The starting design is a 94-residue minibinder that lays a sheet of strands and its nearby loops against a 3-hydroxymyristoyl/3-hydroxydecanoyl-(acyl carrier protein) dehydratase from Mesonia. Every structure and effect described here is computed, with nothing measured in a lab.

Target sequence: MKKDTLINHQLLLQLIPQKDPFVMVSELYEANENEALTGFSIHSENILNHDDHFSEAGLIEHMAQSVALQDGYLAYQAKETEAKIGYIGAIKTAKFHRLPHIGEKIFTQVSLIQEFMGIKLSKIEVRDEKEKLIASAEIKTAIAPS

Starting binder: MTKEEAKELARRFLEEVLGAPPELEETEVESPRIVLLEAHLIRPDGRPAIFMVVVNKEDGSPFARNIMYNPEESIQARLGPDGEPEIVYQVVRR

Structure prediction before any mutation:
Amino acid sequence: MKKDTLINHQLLLQLIPQKDPFVMVSELYEANENEALTGFSIHSENILNHDDHFSEAGLIEHMAQSVALQDGYLAYQAKETEAKIGYIGAIKTAKFHRLPHIGEKIFTQVSLIQEFMGIKLSKIEVRDEKEKLIASAEIKTAIAPS
Amino acid sequence: MTKEEAKELARRFLEEVLGAPPELEETEVESPRIVLLEAHLIRPDGRPAIFMVVVNKEDGSPFARNIMYNPEESIQARLGPDGEPEIVYQVVRR
């Protein structure tokens, strides 16, 4: 099922700190303070591929960039003119059930677990087009002070 | 390779990339294939830094990136196809 994106790709690139060739998120479908849904297409030239698959490092970066994209979009909606830099402070847990093949599209749900004093803990779940779980993590993010 | 071999590989990789030896802390992951590490170091210019490192235990390939509090740079590195570090430096603006 095709979903409409909230923003075009040019704007997406402005909302995260990473630049090519290390951009590991392609679309933002849904976003609010509690949830986000992102997408990513795994192309053969991706720098974090290993053999015919997207690597664990790639999946970790995709999950982290999905949280950063949520944060960047919320700041954009609040009429801030530039994206804030969001950081991964720590990965609390990570699980990998399989690695996606080149040519796959993955979809990633970000869910807020808690937030306190500028530190956010999120649950991130990566699924394939059939909604089968590929990987998951819990990630702490801190927003850098201005 | 063993977990300890992967940690030593990560230490040497980061020292080569960043010019300073890191102190490593292990993150627990559910995967037989990787070791995930948090690295703390003082860069040659005196700035403290924190990096995430992933090492694939099956082929010894590392990937590292900074945990950014520096809004003007982002550093990402992996082992290239020739066995030499490939480092990407990006200027990040707020």
């Amino acid at each position: 099922m095709k979903k409409d994106t909230l923003i075009n790709h040019q704007l997406l690139l402005q909302l995260i700190p990473q630049k090519d060739p290390f951009v590991m998120v392609s679309e933002l479908y849904e976003a609010n303070e509690n949830e986000a849904l992102t997408g990513f297409s795994i192309h053969s030239e991706n720098i974090l591929n290993h053999d015919d698959h997207f690597s664990e490092a790639g999946l970790i970066e995709h999950m982290a960039q999905s949280v950063a994209l949520q944060d960047g979009y919320l700041a954009y909606q609040a009429k801030e003119t530039e994206a804030k830099i969001g950081y991964i402070g720590a990965i609390k847990t990570a699980k990998f059930h399989r690695l996606p093949h080149i040519g796959e599209k993955i979809f990633t749900q970000v869910s807020l677990i808690q937030e306190f004093m500028g530190i956010k803990l999120s649950k991130i779940e990566v699924r394939d087009e059939k909604e089968k779980l590929i990987a998951s993590a819990e990630i702490k993010t801190a927003i850098a002070p201005s | 390779m063993t977990k300890e071999e992967a940690k030593e590989l990560a230490r040497r990789f980061l020292e080569e990339v960043l010019g300073a030896p890191p102190e490593l802390e292990e993150t627990e992951v559910e995967s037989p294939r990787i070791v995930l590490l948090e690295a703390h170091l003082i860069r040659p210019d005196g700035r403290p830094a924190i990096f995430m490192v992933v090492v694939n235990k099956e082929d010894g390939s590392p990937f590292a990136r900074n945990i950014m509090y520096n809004p003007e740079e982002s550093i990402q590195a992996r082992l290239g196809p020739d066995g030499e570090p490939e480092i990407v430096y990006q200027v990040v603006r707020r």

The binder's Ile34, Leu36, Met52, Val54 and Phe63 cover a largely hydrophobic surface that includes target Phe22, Leu48, Ala57, Ile60, Ile91 and Phe96. Binder Arg33 and Arg65 form salt bridges with target Glu56 and Glu61. Each trial makes swaps in the template, the best binder so far.

## Trial 1: Strands 2 and 4

Q: What does L36I/I67Y do?

A: It underperforms badly in silico. Ile36 keeps target Ile60 but loses Ile91, while Tyr67 trades target Ile88 and Gly89 for Ala90. The altered shapes may fit this surface poorly, though either swap could be responsible.

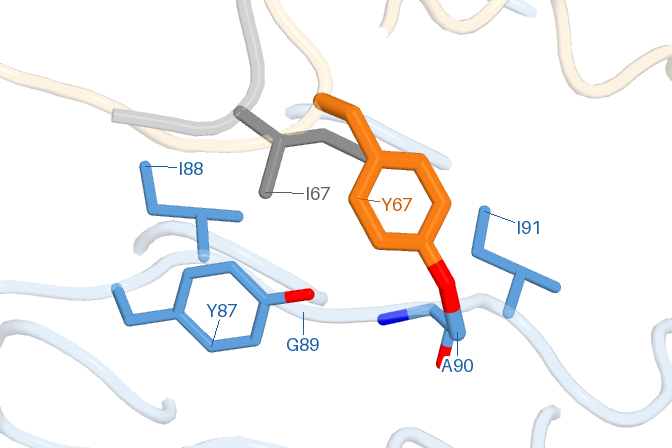
I67Y near target Ile88, Gly89 and Ala90, with the old side chain gray, the new one orange and the target blue. Here and below, any dashes link polar atoms that lie close in one sampled model; the text goes by what most predictions agree on, which may be fewer bonds.

## Trial 2: A loop and strand 4

Q: How does D59H/M68P fare?

A: It is predicted to be harmless, and the template stays. His59 rests against target His50 instead of hydrogen bonding to it. Pro68 gives up target Pro17 and Tyr87, suggesting that methionine's contacts there are dispensable.

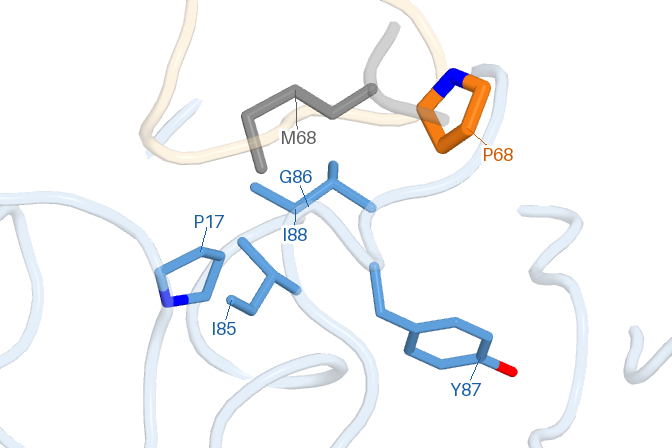
M68P beside target Pro17 and Tyr87.

## Trial 3: Methionines

Q: What comes of F63M/R78M?

A: The prediction hardly moves, so neither swap is kept. Met63 retains target Phe22, Ala57 and Glu61 but releases Leu48. Met78 picks up Leu48 while losing arginine's hydrogen bond to the target Ile47 backbone, so one swap may compensate for the other.

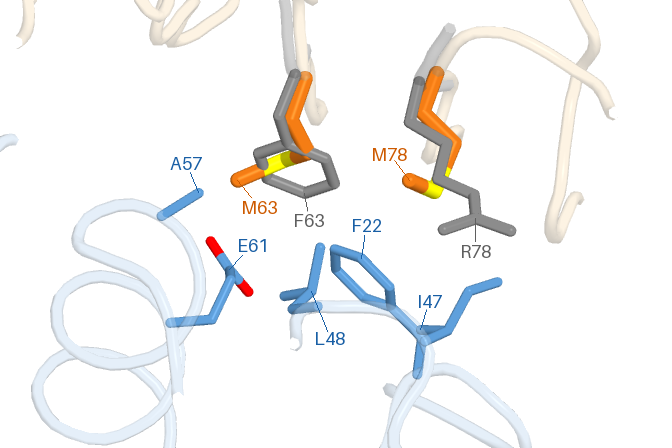
F63M/R78M with target Phe22, Ile47, Leu48, Ala57 and Glu61.

## Trial 4: Across the sheet

Q: What about E30D/L36M/R65Y/Q90N?

A: The set is predicted to be very harmful. Asp30 loses the salt bridge to target Lys95, and Tyr65 leaves target Glu61 for Ile60. Met36 keeps leucine's partners and Asn90 reaches target Lys19, making the lost charge pairs the likelier cause.

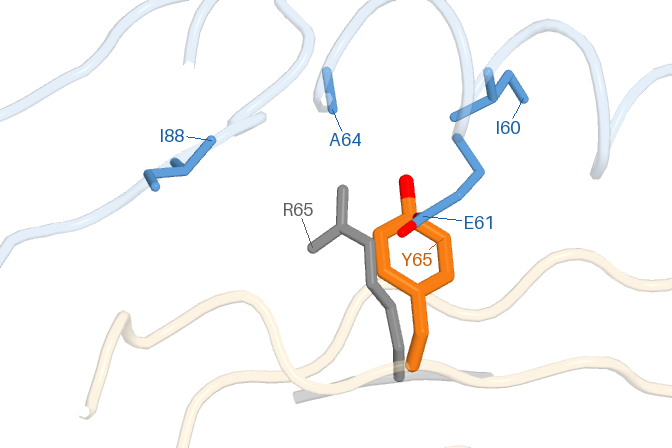
R65Y near target Ile60 and Glu61.

## Trial 5: Moving charges

Q: How does E30R/F63R/Q76M/R94Q compare?

A: It underperforms in silico. Arg30 cannot pair with target Lys95. Arg63 bridges to target Glu61 but abandons Phe22 and Ala57, perhaps a poor exchange on a hydrophobic patch. Met76 adds target Ile47 and Leu48, while Gln94 makes no lasting contact.

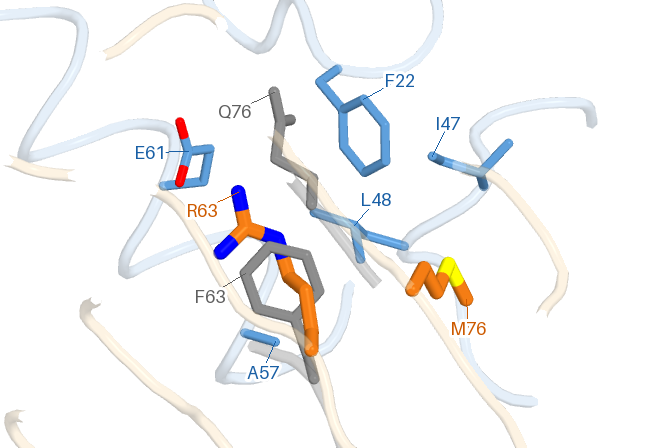
F63R/Q76M among target Phe22, Ile47, Leu48, Ala57 and Glu61.

## Trial 6: Loops and central strands

Q: What follows from E30A/L36E/D59N/R65K?

A: The variant underperforms by a wide margin in silico. Lys65 preserves the salt bridge to target Glu61, and Asn59 the hydrogen bond to target His50. However, Ala30 loses its bonds to target Ala94 and Lys95, and Glu36 only grazes target Ile60 and Ile91. A carboxylate beside those isoleucines is plausibly costly.

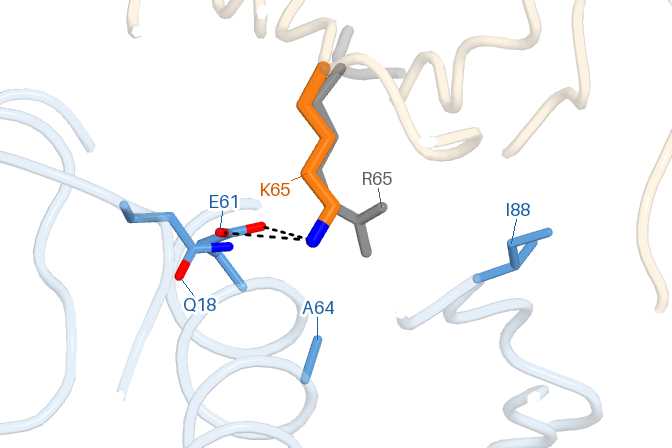
R65K beside target Glu61.

## Trial 7: Smaller side chains

Q: What is the effect of M68A/E72G?

A: The pair is predicted to be helpful and enters the template. Ala68 merely brushes target Gly86 and Tyr87, and Gly72 skims target Ile85. These light contacts do not explain the gain.

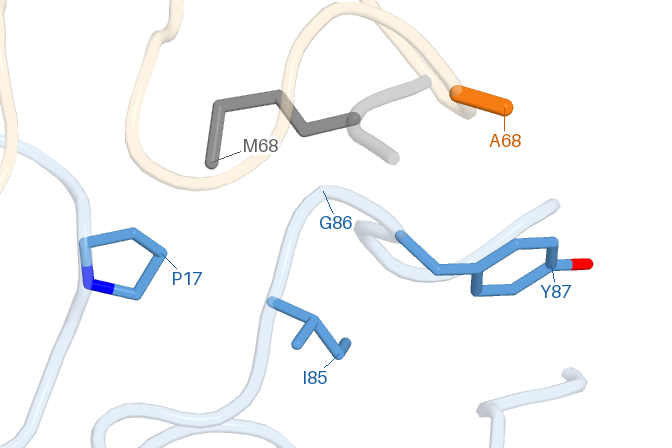
M68A near target Pro17, Gly86 and Tyr87.

## Trial 8: Strand 3 and a loop

Q: How does N56R/Y69L do?

A: It outperforms the template in silico, and both swaps are carried forward. Asn56 hardly reached target His50, whereas the longer Arg56 lies against it and forms a hydrogen bond. Binder Glu58 also bonds to His50, although binder Glu30 loses its backbone bond to target Ala94. Leu69 stays peripheral, so the added hold on His50 is the likelier benefit.

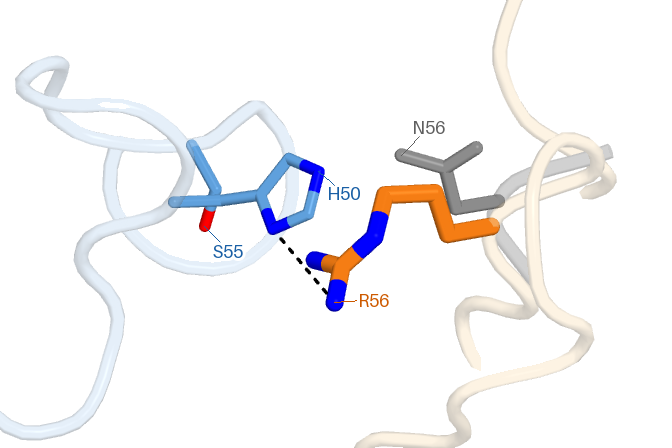
N56R with target His50 and Ser55.

## Trial 9: Neighbors on strand 5

Q: What happens with Q76L/A77S?

A: A large drop is predicted, making the pair harmful. Leu76 keeps target Phe22 and exchanges Gln18 for Ile47 and Leu48, while Ser77 loses alanine's faint touch on Phe22. The binder shifts, and its Arg78 no longer bonds to the target Ile47 backbone. That rearrangement may outweigh the added hydrophobic contact.

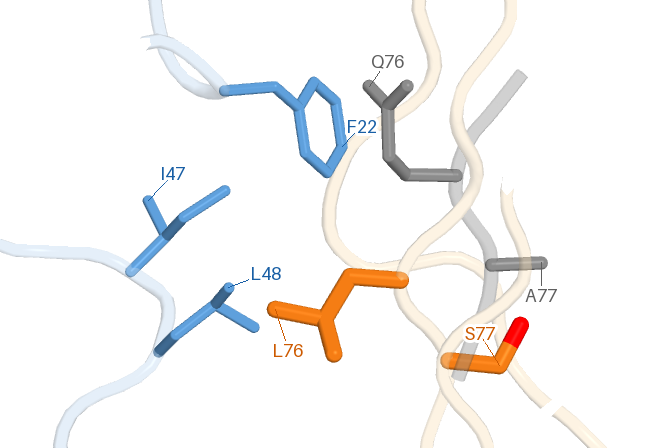
Q76L/A77S near target Phe22, Ile47 and Leu48, with the old binder laid onto the new pose.

## Trial 10: Tyrosines

Q: What does F63Y/A68Y change?

A: It is predicted to be harmless but is not adopted. Tyr63 keeps all of phenylalanine's partners and adds a hydrogen bond to target Glu61. Tyr68 settles against target Gly86 and Tyr87. The rings seem to fit, yet the extra contact brings no clear gain.

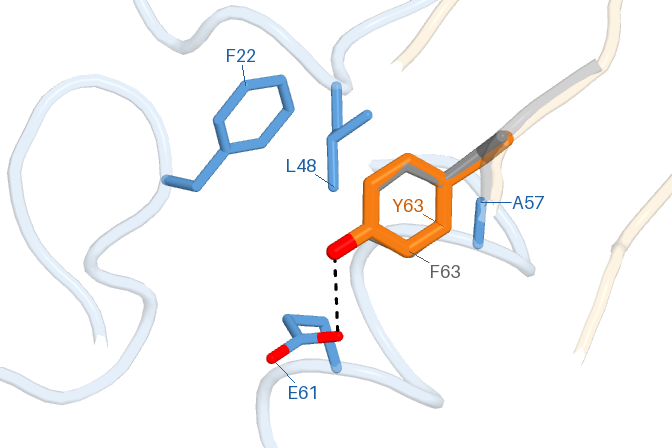
F63Y with target Phe22, Leu48, Ala57 and Glu61.

## Trial 11: A loop and strand 3

Q: Where does T27V/M52R leave the design?

A: It underperforms in silico. Val27 gains target Ile91. Arg52 keeps methionine's contact with target Ile60 and adds Ile91, a salt bridge to Glu61 and a hydrogen bond to the Gly89 backbone. The pose shifts and binder Val29 leaves target Thr93, but the contacts give no clear reason for the decline.

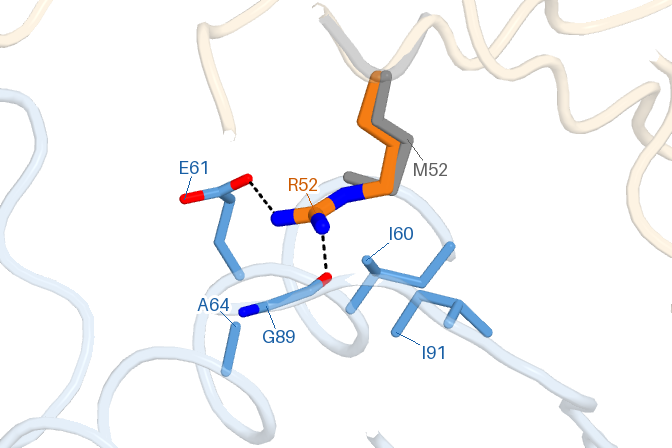
M52R near target Ile60, Glu61, Gly89 and Ile91.

## Trial 12: Valine and tyrosine

Q: How does I34V/R65Y turn out?

A: It is predicted to be strongly harmful. The shorter Val34 loses target Phe96, and Tyr65 trades the salt bridge with target Glu61 for Ile60, Ile88 and the Gly89 backbone. As the pose shifts, binder Met52 and Val54 lose their partners too. Both trials with Tyr65 fall steeply, hinting that this site prefers a positive charge.

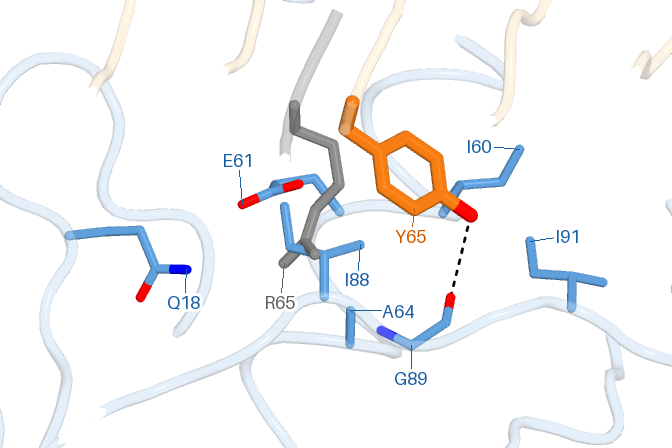
R65Y among target Ile60, Glu61, Ile88 and Gly89.

## Trial 13: Loops and strand 2

Q: What results from V29A/L36H/E58D/N70S?

A: This combination underperforms in silico. Ala29 largely withdraws from target Thr93 and Ala94, and the more polar His36 takes leucine's place against target Ile91. Asp58 still bonds to target His50 near the like-charged Asp51, while Ser70 remains marginal. Poorer hydrophobic cover is a plausible cause.

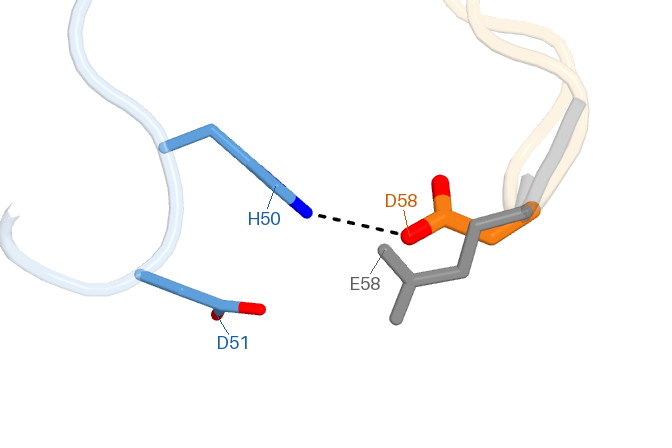
E58D beside target His50 and Asp51.

## Trial 14: Several regions together

Q: What does R33Y/M52R/Q76L/Y89A bring?

A: It outperforms in silico and becomes the template. Tyr33 gives up the salt bridge with target Glu56 to lie against Phe96, while binder Arg56 reaches Glu56 in the shifted pose. Arg52 spans target Ile60 and Ile91 and pairs with Glu61. Leu76 covers target Phe22, Ile47 and Leu48, and Ala89 just brushes Phe22. M52R and Q76L each appeared in a losing trial, so their value seems to depend on the accompanying swaps.

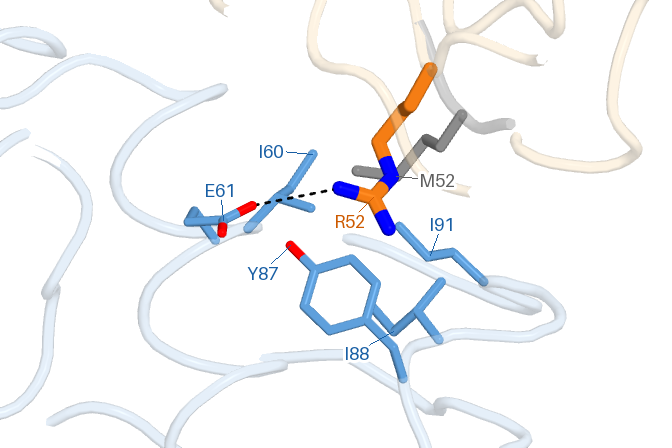
M52R with target Ile60, Glu61 and Ile91.

## Trial 15: Outer loops

Q: What is the outcome of E28L/V92S?

A: The pair is predicted to be very harmful. Glu28 lay against target Lys92 and Val92 against target Lys19, and neither replacement holds a contact. Binder Gln90 also loses its hydrogen bond to the target Asp20 backbone. These edge contacts may help hold the sheet in place.

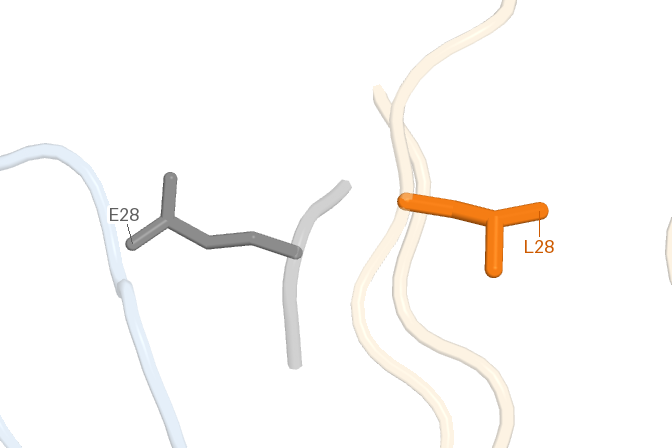
E28L, with the old binder laid onto the new pose and no target residue close enough to draw.

## Trial 16: Earlier residues restored

Q: How does R56N/L76Q fare?

A: It underperforms severely in silico, and the binder can no longer be placed reliably. In the template, Arg56 engages target His50 and Glu56, while Leu76 covers target Phe22, Ile47 and Leu48. At least one of these anchors appears important to this pose.

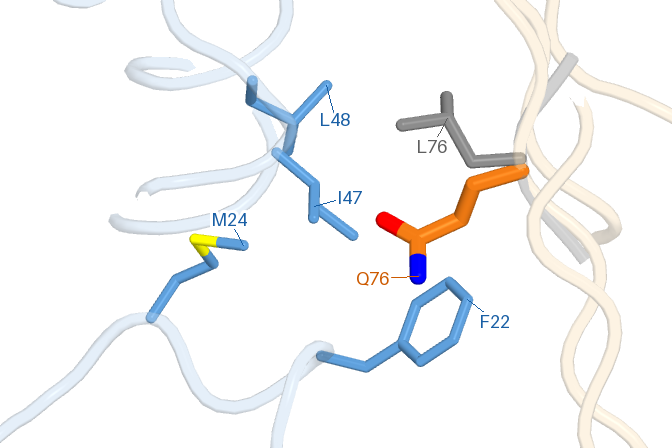
L76Q near target Phe22, Ile47 and Leu48, with the variant laid onto the earlier design's pose.

## What the predictions favor

The best design comes from trial 14 and carries R33Y/M52R/N56R/M68A/Y69L/E72G/Q76L/Y89A. It far outperforms the start in silico, with a confidently modelled interface.

Final binder: MTKEEAKELARRFLEEVLGAPPELEETEVESPYIVLLEAHLIRPDGRPAIFRVVVRKEDGSPFARNIALNPGESILARLGPDGEPEIVAQVVRR

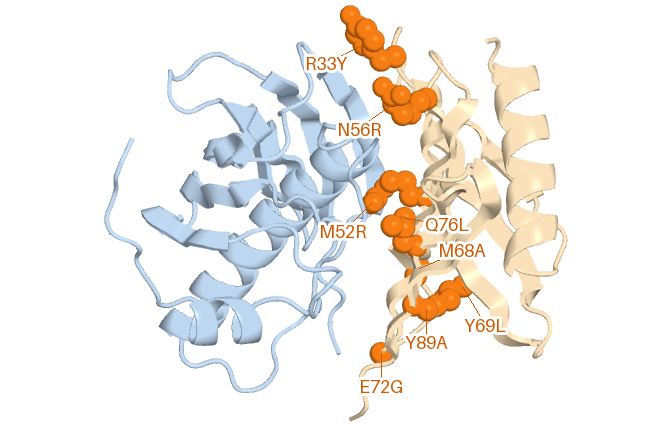
The final complex, with the target pale blue, the binder pale orange and side chains that differ from the start as orange spheres.

The predictions favor hydrophobic cover on two target patches. Binder Leu76, Val88 and Phe63 share the one formed by Phe22, Ile47 and Leu48, and position 63 also tolerated methionine or tyrosine earlier on. Binder Val29, Leu36, Ile34 and Tyr33 cover the other, from target Ile91 to Phe96.

Between them, the target appears to want long, positive side chains: binder Arg52 and Arg65 at its Glu61, and binder Arg56 at its Glu56 and His50. At the edges, the predictions favor keeping binder Glu28 and Val92 against the target's lysines, while position 68 can be small.

Choices to avoid include replacing Leu36, shortening Val29 or Ile34, placing arginine at 63 or tyrosine at 65, and reverting 56 and 76 together. All come from combined swaps, so each is best retested in context, where extra contacts alone do not guarantee a better prediction.